Student: What is the target?

Tutor: An Acinetobacter protein containing a DUF7668 domain, possibly shown here as that domain alone. The site is a largely hydrophobic patch of strands, bordered by loops and charged side chains.

Student: The target sequence is: MNDNLKSLYDEGPQAIPSIWRNTIFEIVEACKNYDIGSYNQIKGIVSIDTDNFEEIISDINTYGEFLISLPDQTWESSQCIWKGDSCWHVFIDLFTISEGKSDLILFLTVEIDKNNSFSFNVNNFYVP

Our starting minibinder, with 73 residues, is: GKTKEELKKEFYDLYYKFKEYAKKNGVASIELYNKVIDLKDYVAENADDFTDDEMELNGISLEYYVYKFVRAQ

In silico complex, binder last:
Amino acid sequence: MNDNLKSLYDEGPQAIPSIWRNTIFEIVEACKNYDIGSYNQIKGIVSIDTDNFEEIISDINTYGEFLISLPDQTWESSQCIWKGDSCWHVFIDLFTISEGKSDLILFLTVEIDKNNSFSFNVNNFYVP
Amino acid sequence: GKTKEELKKEFYDLYYKFKEYAKKNGVASIELYNKVIDLKDYVAENADDFTDDEMELNGISLEYYVYKFVRAQ
């Protein structure tokens, strides 16, 4: 590993912790089904209003393929990275009917509060 | 010098080269990565029509590709 890349990865990518996996599955299900009600009831979710949820749905629709429920395969390749300040960047590989593993990913942040509770904030569905 | 539009175009052209190299070779080019980072920082400082959201997302995309193609799996 060369020095420039090593410094960028001092803490490095890690597998998605098992304790987040059900929550992330539920996030993708709610977004796949266009269901803001289910989304806002997910434990630990940062609540979203109608306008912001429509932006998420618009990003998925712009990609133009149909998401499927997250298969166990996603946990083999999806990664999280500790960023400091009580925050992880989380990259979830998504799957679609026509593609299997997609170029579309979910980027979300996970934060831990003073009570050691995790919160999940969906940032983007997009092709990086 | 270059216009803000020319700088943004240079950034996205260079980012595209970095991305295509990683996809084609299965490994990220350190040389291209460093060039992209330097240009991103310069554009961020000198092209005030980049939105904060756009600049953040470009950084996240670079992060994604570096992690995906340097630490395979």

How do they meet?

Tutor: Mainly through binder helix 3, which lies across target Ile81, Phe91, Ile105, Phe107 and Tyr126. Every structure and binding outcome here is computed rather than measured. Mutations are always in the binder, and each trial is compared with the reference, the best design so far.

Student: The first trial is p.Tyr15Asp + p.Lys19Met + p.Tyr64Glu + p.Val66Tyr. Tyr15 grazes target Pro128, Lys19 hydrogen-bonds to its backbone, Tyr64 rests on Phe91, Ile105 and Pro128, and Val66 has no steady partner. Is predicted binding stronger or weaker?

Tutor: Much weaker, with no reliable placement. A charge replacing Tyr64 against hydrophobic residues is a plausible cause, though not isolated.

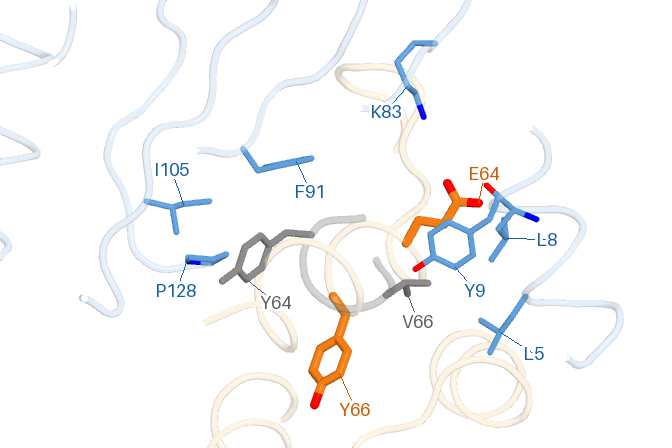
Binder p.Tyr64Glu + p.Val66Tyr overlaid on the reference pose near target Phe91 and Ile105, with old side chains gray, new ones orange and target residues blue. Throughout, dashed lines are the polar contacts of just the one model drawn; the text counts only contacts that most of the models share.

Student: In p.Ile60Phe + p.Ser61Gln, Ile60 contacts target Phe91 and Phe107, while Ser61 hydrogen-bonds to Tyr126 and touches Pro128. A predicted upgrade or downgrade?

Tutor: A downgrade, and the docking is uncertain. Both replacements are larger and may crowd the interface.

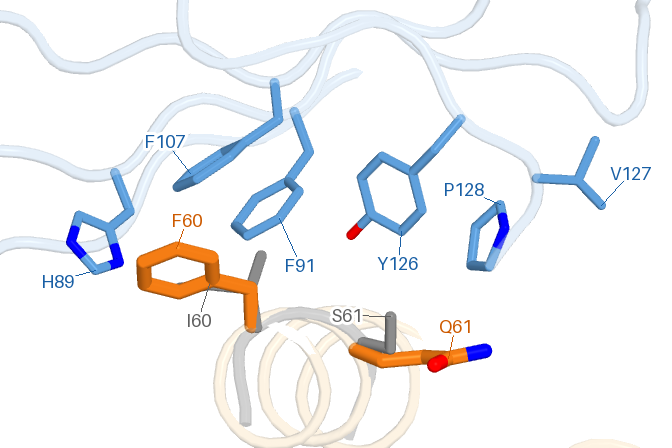
Binder p.Ile60Phe + p.Ser61Gln near target Phe91, Phe107 and Tyr126.

Student: Take p.Tyr64Trp + p.Tyr65Lys. Tyr64 covers the target's hydrophobic patch, and Tyr65 lies against Pro128, hydrogen-bonding to its backbone. Is this predicted to bind better?

Tutor: No, far worse, without a convincing pose. Tryptophan may be too bulky, or lysine may poorly replace a ring against proline.

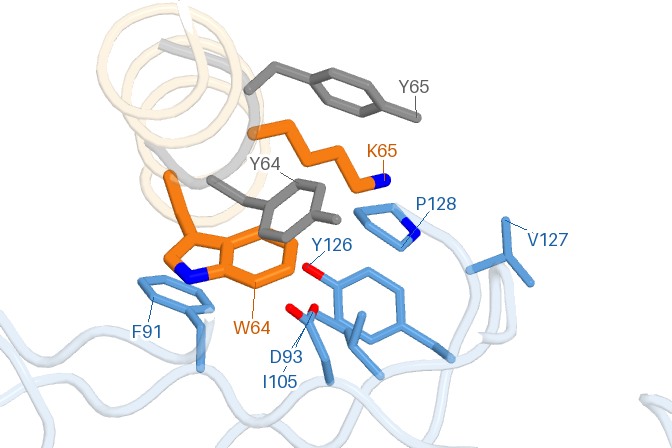
Binder p.Tyr64Trp + p.Tyr65Lys overlaid on the reference pose near target Phe91 and Pro128.

Student: Now p.Ile30Leu + p.Asn34Gly + p.Ile60Thr + p.Arg71Lys. The first two lack steady contacts, Ile60 meets target Phe91 and Phe107, and Arg71 touches Pro13 near the like-charged Lys6. True or false: this is expected to outperform the reference.

Tutor: False, it falls far short and has no dependable pose. Threonine offers less hydrophobic surface, and glycine may loosen helix 2.

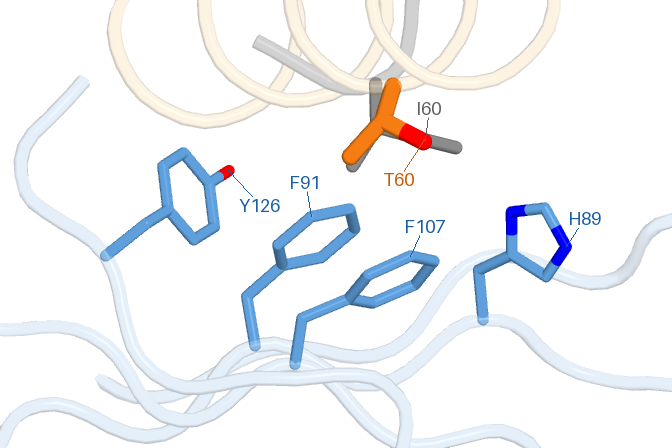
Binder p.Ile60Thr near target Phe91 and Phe107.

Student: In p.Val66Thr + p.Tyr67Phe, Val66 has no regular partner and Tyr67 sits against target Pro13 and Ile81. Stronger or weaker in the prediction?

Tutor: About equal, so the reference stays. Phe67 keeps both contacts, its backbone hydrogen-bonds to target Gln79, and Thr66 stays free. Binder Tyr64 also gains a hydrogen bond to target Asp93. The hydroxyl at 67 seems dispensable.

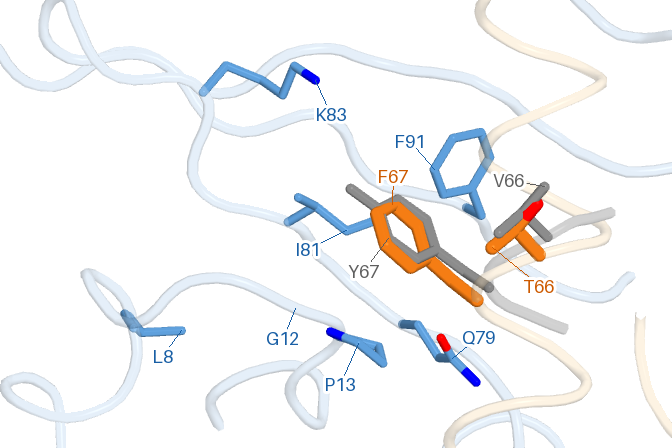
Binder p.Val66Thr + p.Tyr67Phe near target Pro13, Gln79 and Ile81.

Student: Consider p.Tyr33Arg + p.Ser61Asn + p.Tyr64Glu + p.Arg71Gln. Tyr33 has no stable contact; the others meet target Tyr126, the Phe91 patch and Pro13, respectively. A modelled upgrade or downgrade?

Tutor: A large downgrade, with the placement unresolved. Glu64 is again a suspect, but again has company.

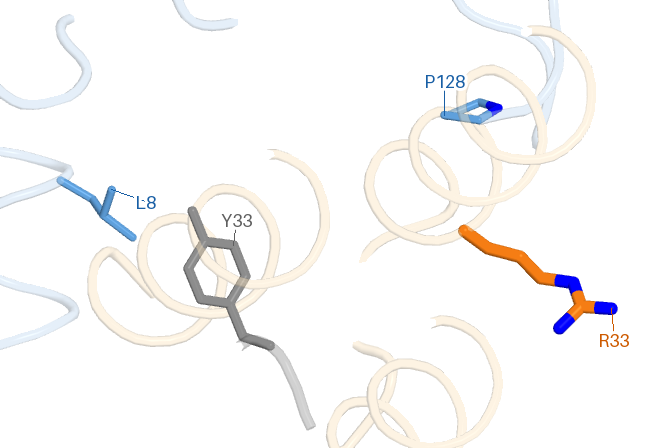
Binder p.Tyr33Arg overlaid on the reference pose near target Leu8 and Pro128.

Student: What about p.Lys19Tyr + p.Ile30Leu + p.Ser61Thr + p.Val66Ile? Lys19 hydrogen-bonds to the target's Pro128 backbone and Ser61 to Tyr126; the others lack steady partners. Is it predicted to be the better binder?

Tutor: No, worse, with no trustworthy pose. Even threonine's extra methyl might crowd position 61, though the other mutations could be responsible.

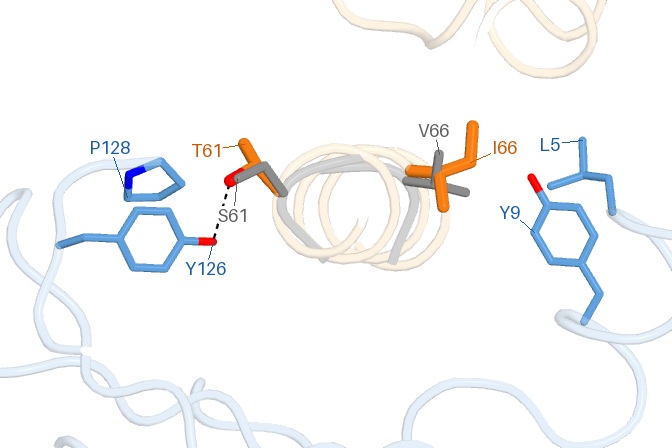
Binder p.Ser61Thr + p.Val66Ile near target Tyr9, Tyr126 and Pro128.

Student: In p.Glu63Ala, the glutamate forms a salt bridge with target Lys83, hydrogen-bonds to His89 and touches Phe91. True or false: the variant is predicted to beat the reference.

Tutor: True, by a wide margin, and it becomes the reference. Ala63 only brushes Phe91, but the binder shifts. Tyr64 gains a hydrogen bond to target Asp93, Lys68 reaches Gln79 and Val70 reaches Pro13, while Lys19 releases Pro128. The smaller residue may let the helix settle better.

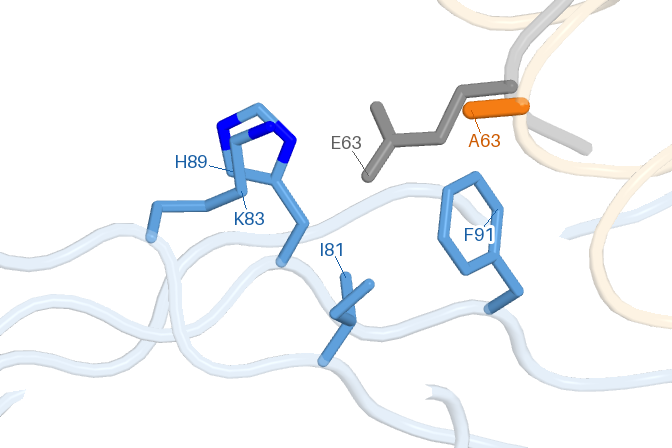
Binder p.Glu63Ala near target Lys83, His89 and Phe91.

Student: With p.Tyr67Gln, we replace the ring lying on target Pro13 and Ile81. Is computed binding stronger or weaker?

Tutor: Much weaker. Gln67 still touches both, so the contacts alone don't explain it. A flexible, polar side chain probably covers them less well than a ring.

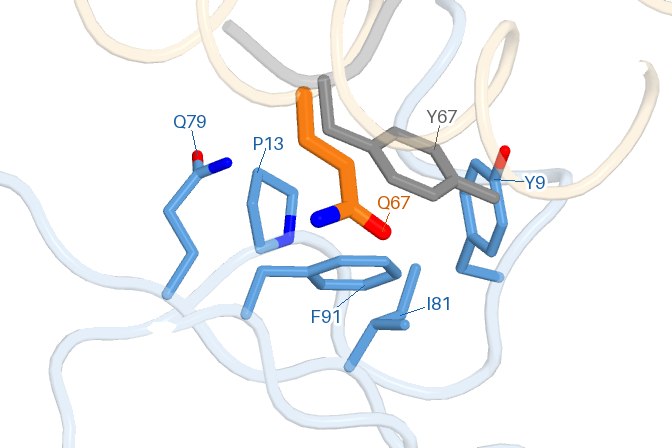
Binder p.Tyr67Gln near target Pro13 and Ile81.

Student: Next is p.Leu57Gly + p.Tyr64Leu + p.Lys68Tyr + p.Arg71Thr. Leu57 touches target Asn124 and Tyr126, Tyr64 spans Phe91 and Asp93, Lys68 pairs with Asp93, and Arg71 meets Pro13, Ser78 and Gln79. An expected upgrade or downgrade?

Tutor: A steep downgrade, with no credible docking. Packing and polar partners change all along helix 3, so no single mutation takes the blame.

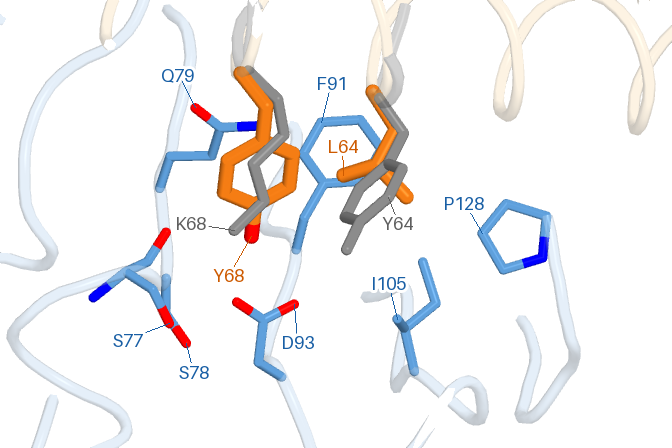
Binder p.Tyr64Leu + p.Lys68Tyr overlaid on the reference pose near target Phe91 and Asp93.

Student: In p.Leu7Ser + p.Lys19Leu + p.Tyr21Phe + p.Lys24Glu, all on helix 1, none of the old residues steadily touches the target. Is this predicted to bind better?

Tutor: Yes, better, and all four carry forward into the new reference. The replacements have no steady contacts either, leaving the gain unexplained. An effect on the binder's fold or overall charge is possible.

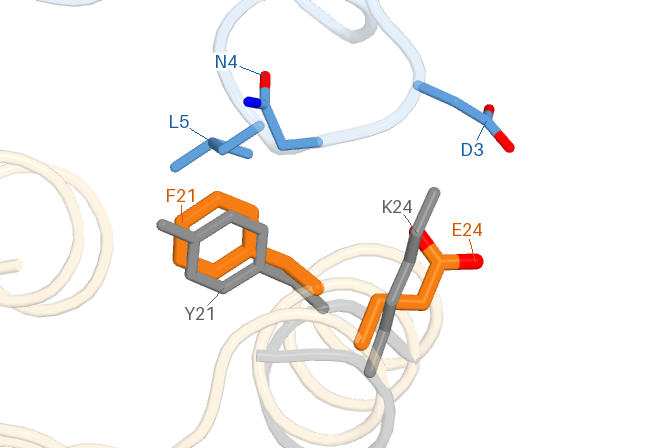
Binder p.Tyr21Phe + p.Lys24Glu near target Asp3, Asn4 and Leu5.

Student: For p.Tyr67Asp, the tyrosine now contacts target Tyr9 as well as Pro13 and Ile81. True or false: the variant is modelled to outperform the reference.

Tutor: False, it underperforms badly and finds no reliable pose. A short, charged side chain probably cannot cover this nonpolar surface and is costly to bury.

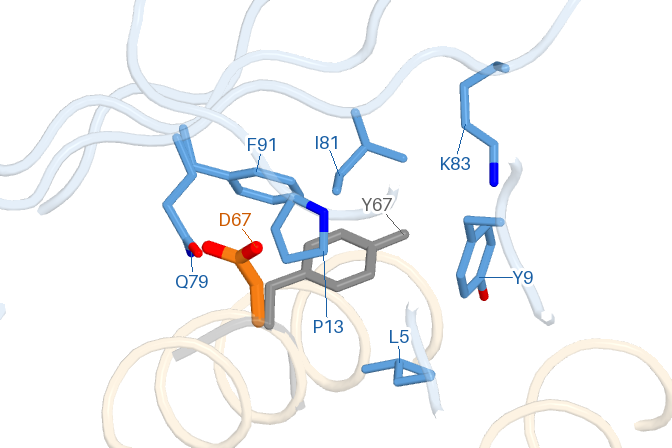
Binder p.Tyr67Asp overlaid on the reference pose near target Tyr9, Pro13 and Ile81.

Student: And p.Glu24Asn + p.Tyr67Lys? Glu24 has no steady partner, and Tyr67 has those same contacts. Is predicted binding stronger or weaker?

Tutor: Far weaker, with uncertain placement. Lys67 isn't isolated, but the result fits the glutamine and aspartate variants: this spot seems to favor a ring.

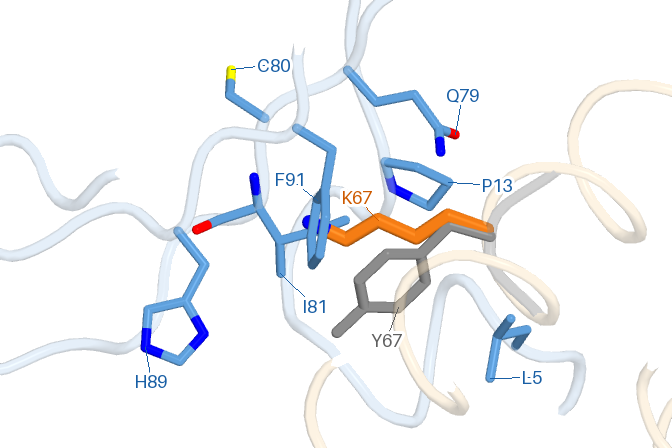
Binder p.Tyr67Lys overlaid on the reference pose near target Pro13 and Ile81.

Student: Take p.Lys17Leu + p.Phe21Tyr + p.Asn25Arg + p.Ser61Arg. Lys17 touches target Leu8, Ser61 meets Tyr126 and Pro128, and the others lack regular contacts. A predicted upgrade or downgrade?

Tutor: A major downgrade, without a settled pose. Arginine may not fit at 61. Every variant enlarging that serine has fared worse, though always alongside other mutations.

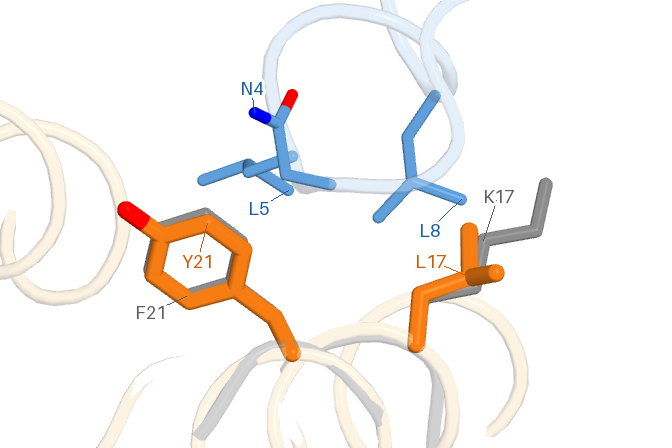
Binder p.Lys17Leu + p.Phe21Tyr overlaid on the reference pose near target Leu5 and Leu8.

Student: The mutation p.Lys23Glu reverses a charge with no steady target partner. Is it predicted to make a better binder?

Tutor: No, a comparable one, so it isn't kept. Glu23 finds no partner either, which probably explains the indifference.

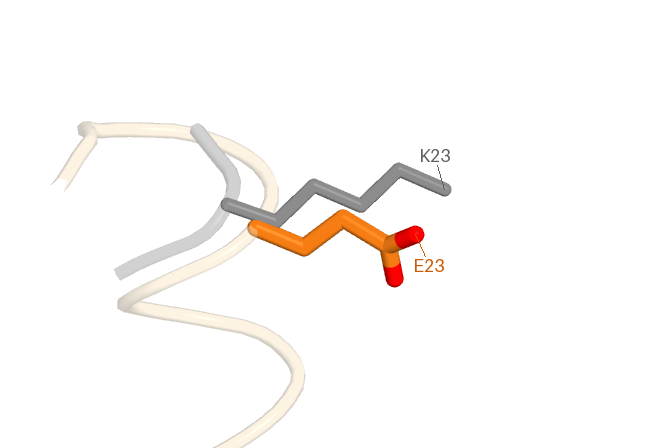
Binder p.Lys23Glu, with no target residue close enough to draw.

Student: Now p.Lys9Glu + p.Glu20Lys + p.Phe21Tyr + p.Lys68Arg. Only Lys68 has steady contacts, with target Asp93, Gln79 and the Ser77 backbone, close to the like-charged Lys101. True or false: this is expected to beat the reference.

Tutor: False, it trails by far. Arg68 keeps Asp93 and Ser77 but loses Gln79, and binder Arg71 leaves Pro13. Tyr21 now touches target Leu5 and Leu8, and Lys20 grazes Asn4. The end of helix 3 may sit less well, but the cause isn't isolated.

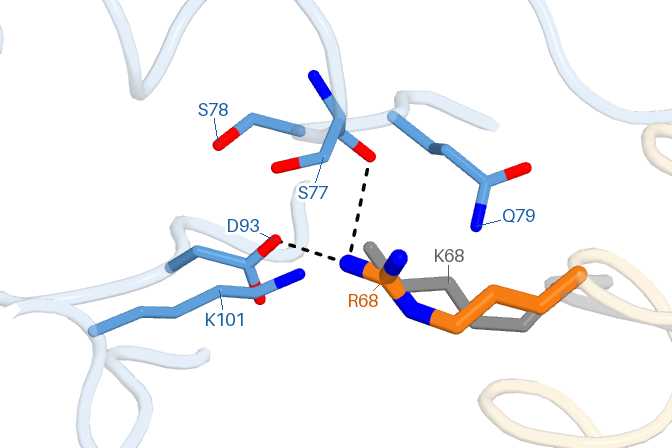
Binder p.Lys68Arg near target Ser77, Gln79, Asp93 and Lys101.

Student: In p.Lys23Glu + p.Ala63Glu, Lys23 has no stable contact and Ala63 just brushes target Phe91. Stronger or weaker in the prediction?

Tutor: Stronger, giving a new reference with both mutations. Glu63 regains its salt bridge to target Lys83, hydrogen bond to His89 and packing against Phe91, while Glu23 stays free.

Student: Yet removing Glu63 helped earlier.

Tutor: In a different background. Since p.Lys23Glu alone changed little, Glu63 probably contributes here. It now coexists with the contacts gained in the earlier shift, perhaps because helix 1 has changed.

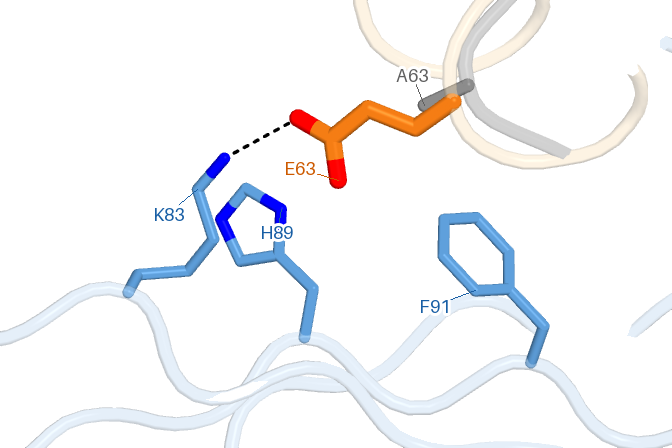
Binder p.Ala63Glu near target Lys83, His89 and Phe91.

Student: Consider p.Ile60Val + p.Glu63Val + p.Tyr64Phe + p.Tyr67Arg. The first three surround target Phe91, with Glu63 also bonding to Lys83 and His89, and Tyr64 to Asp93. Tyr67 covers Pro13 and Ile81. A computed upgrade or downgrade?

Tutor: A large downgrade, with no dependable placement. The side chains at 63 and 64 can no longer make those bonds, and a charge replaces the ring at 67. Any of the four mutations could contribute.

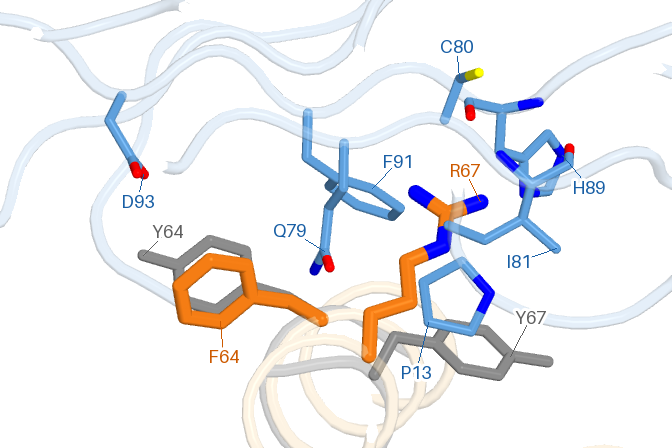
Binder p.Tyr64Phe + p.Tyr67Arg overlaid on the reference pose near target Pro13, Ile81, Phe91 and Asp93.

Student: In p.Arg71Pro, the arginine lies against target Pro13 and Gln79 and hydrogen-bonds to the Ser78 backbone. Is the variant predicted to bind better?

Tutor: No, much worse. Pro71 holds no steady contact and the binder shifts. Tyr67 picks up target Gly12, but Tyr64 loses Asp93 and Lys68 loses Gln79. Proline lacks arginine's reach and may also distort the helix end.

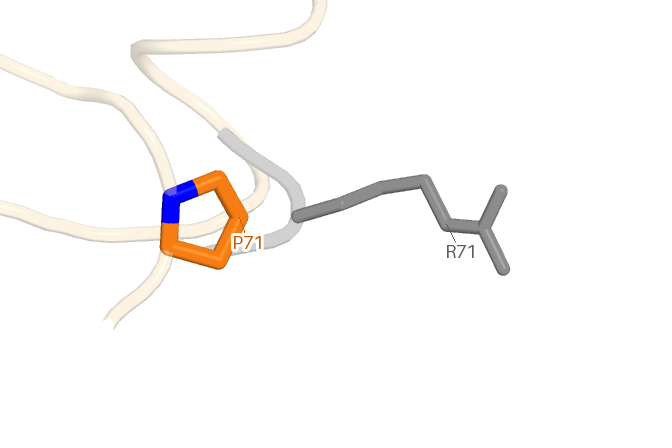
Binder p.Arg71Pro, with the old binder overlaid on the new pose and no target residue close enough to draw.

Student: Which design comes out best overall?

Tutor: The reference from the p.Lys23Glu + p.Ala63Glu trial: GKTKEESKKEFYDLYYKFLEFAEENGVASIELYNKVIDLKDYVAENADDFTDDEMELNGISLEYYVYKFVRAQ

It is predicted to bind far better than the start, with a confidently modelled interface. Its net changes, p.Leu7Ser + p.Lys19Leu + p.Tyr21Phe + p.Lys23Glu + p.Lys24Glu, all lie in helix 1 without steady target contacts, so their benefit is presumably indirect.

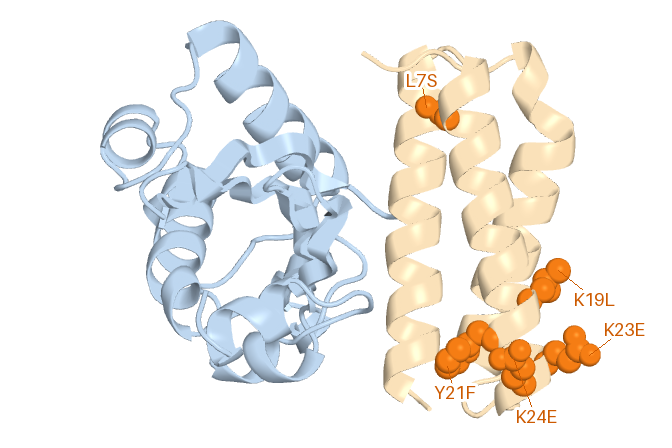
The final complex, with the target pale blue, the binder pale orange and side chains that differ from the start as orange spheres.

Student: So what does this target want from a binder?

Tutor: The predictions favor a helix with a hydrophobic and aromatic center. Binder Ile60 covers target Phe91 and Phe107, Tyr64 covers Phe91 and Ile105 while hydrogen-bonding to Asp93, and Tyr65 meets Pro128. Position 67 suits tyrosine or phenylalanine against Pro13 and Ile81. Leu57 and a small Ser61 meet target Tyr126, and Val70 touches Pro13.

Around that center, they favor binder Lys68 pairing with target Asp93, Arg71 reaching Ser78 and Gln79, and, depending on the background, Glu63 facing Lys83 and His89.

They disfavor polar or charged replacements for the ring at 67, and proline at 71. Enlarging Ser61 or replacing Ile60, Tyr64, Tyr65 or Lys68 also looks unfavorable, though that evidence comes only from combined mutations.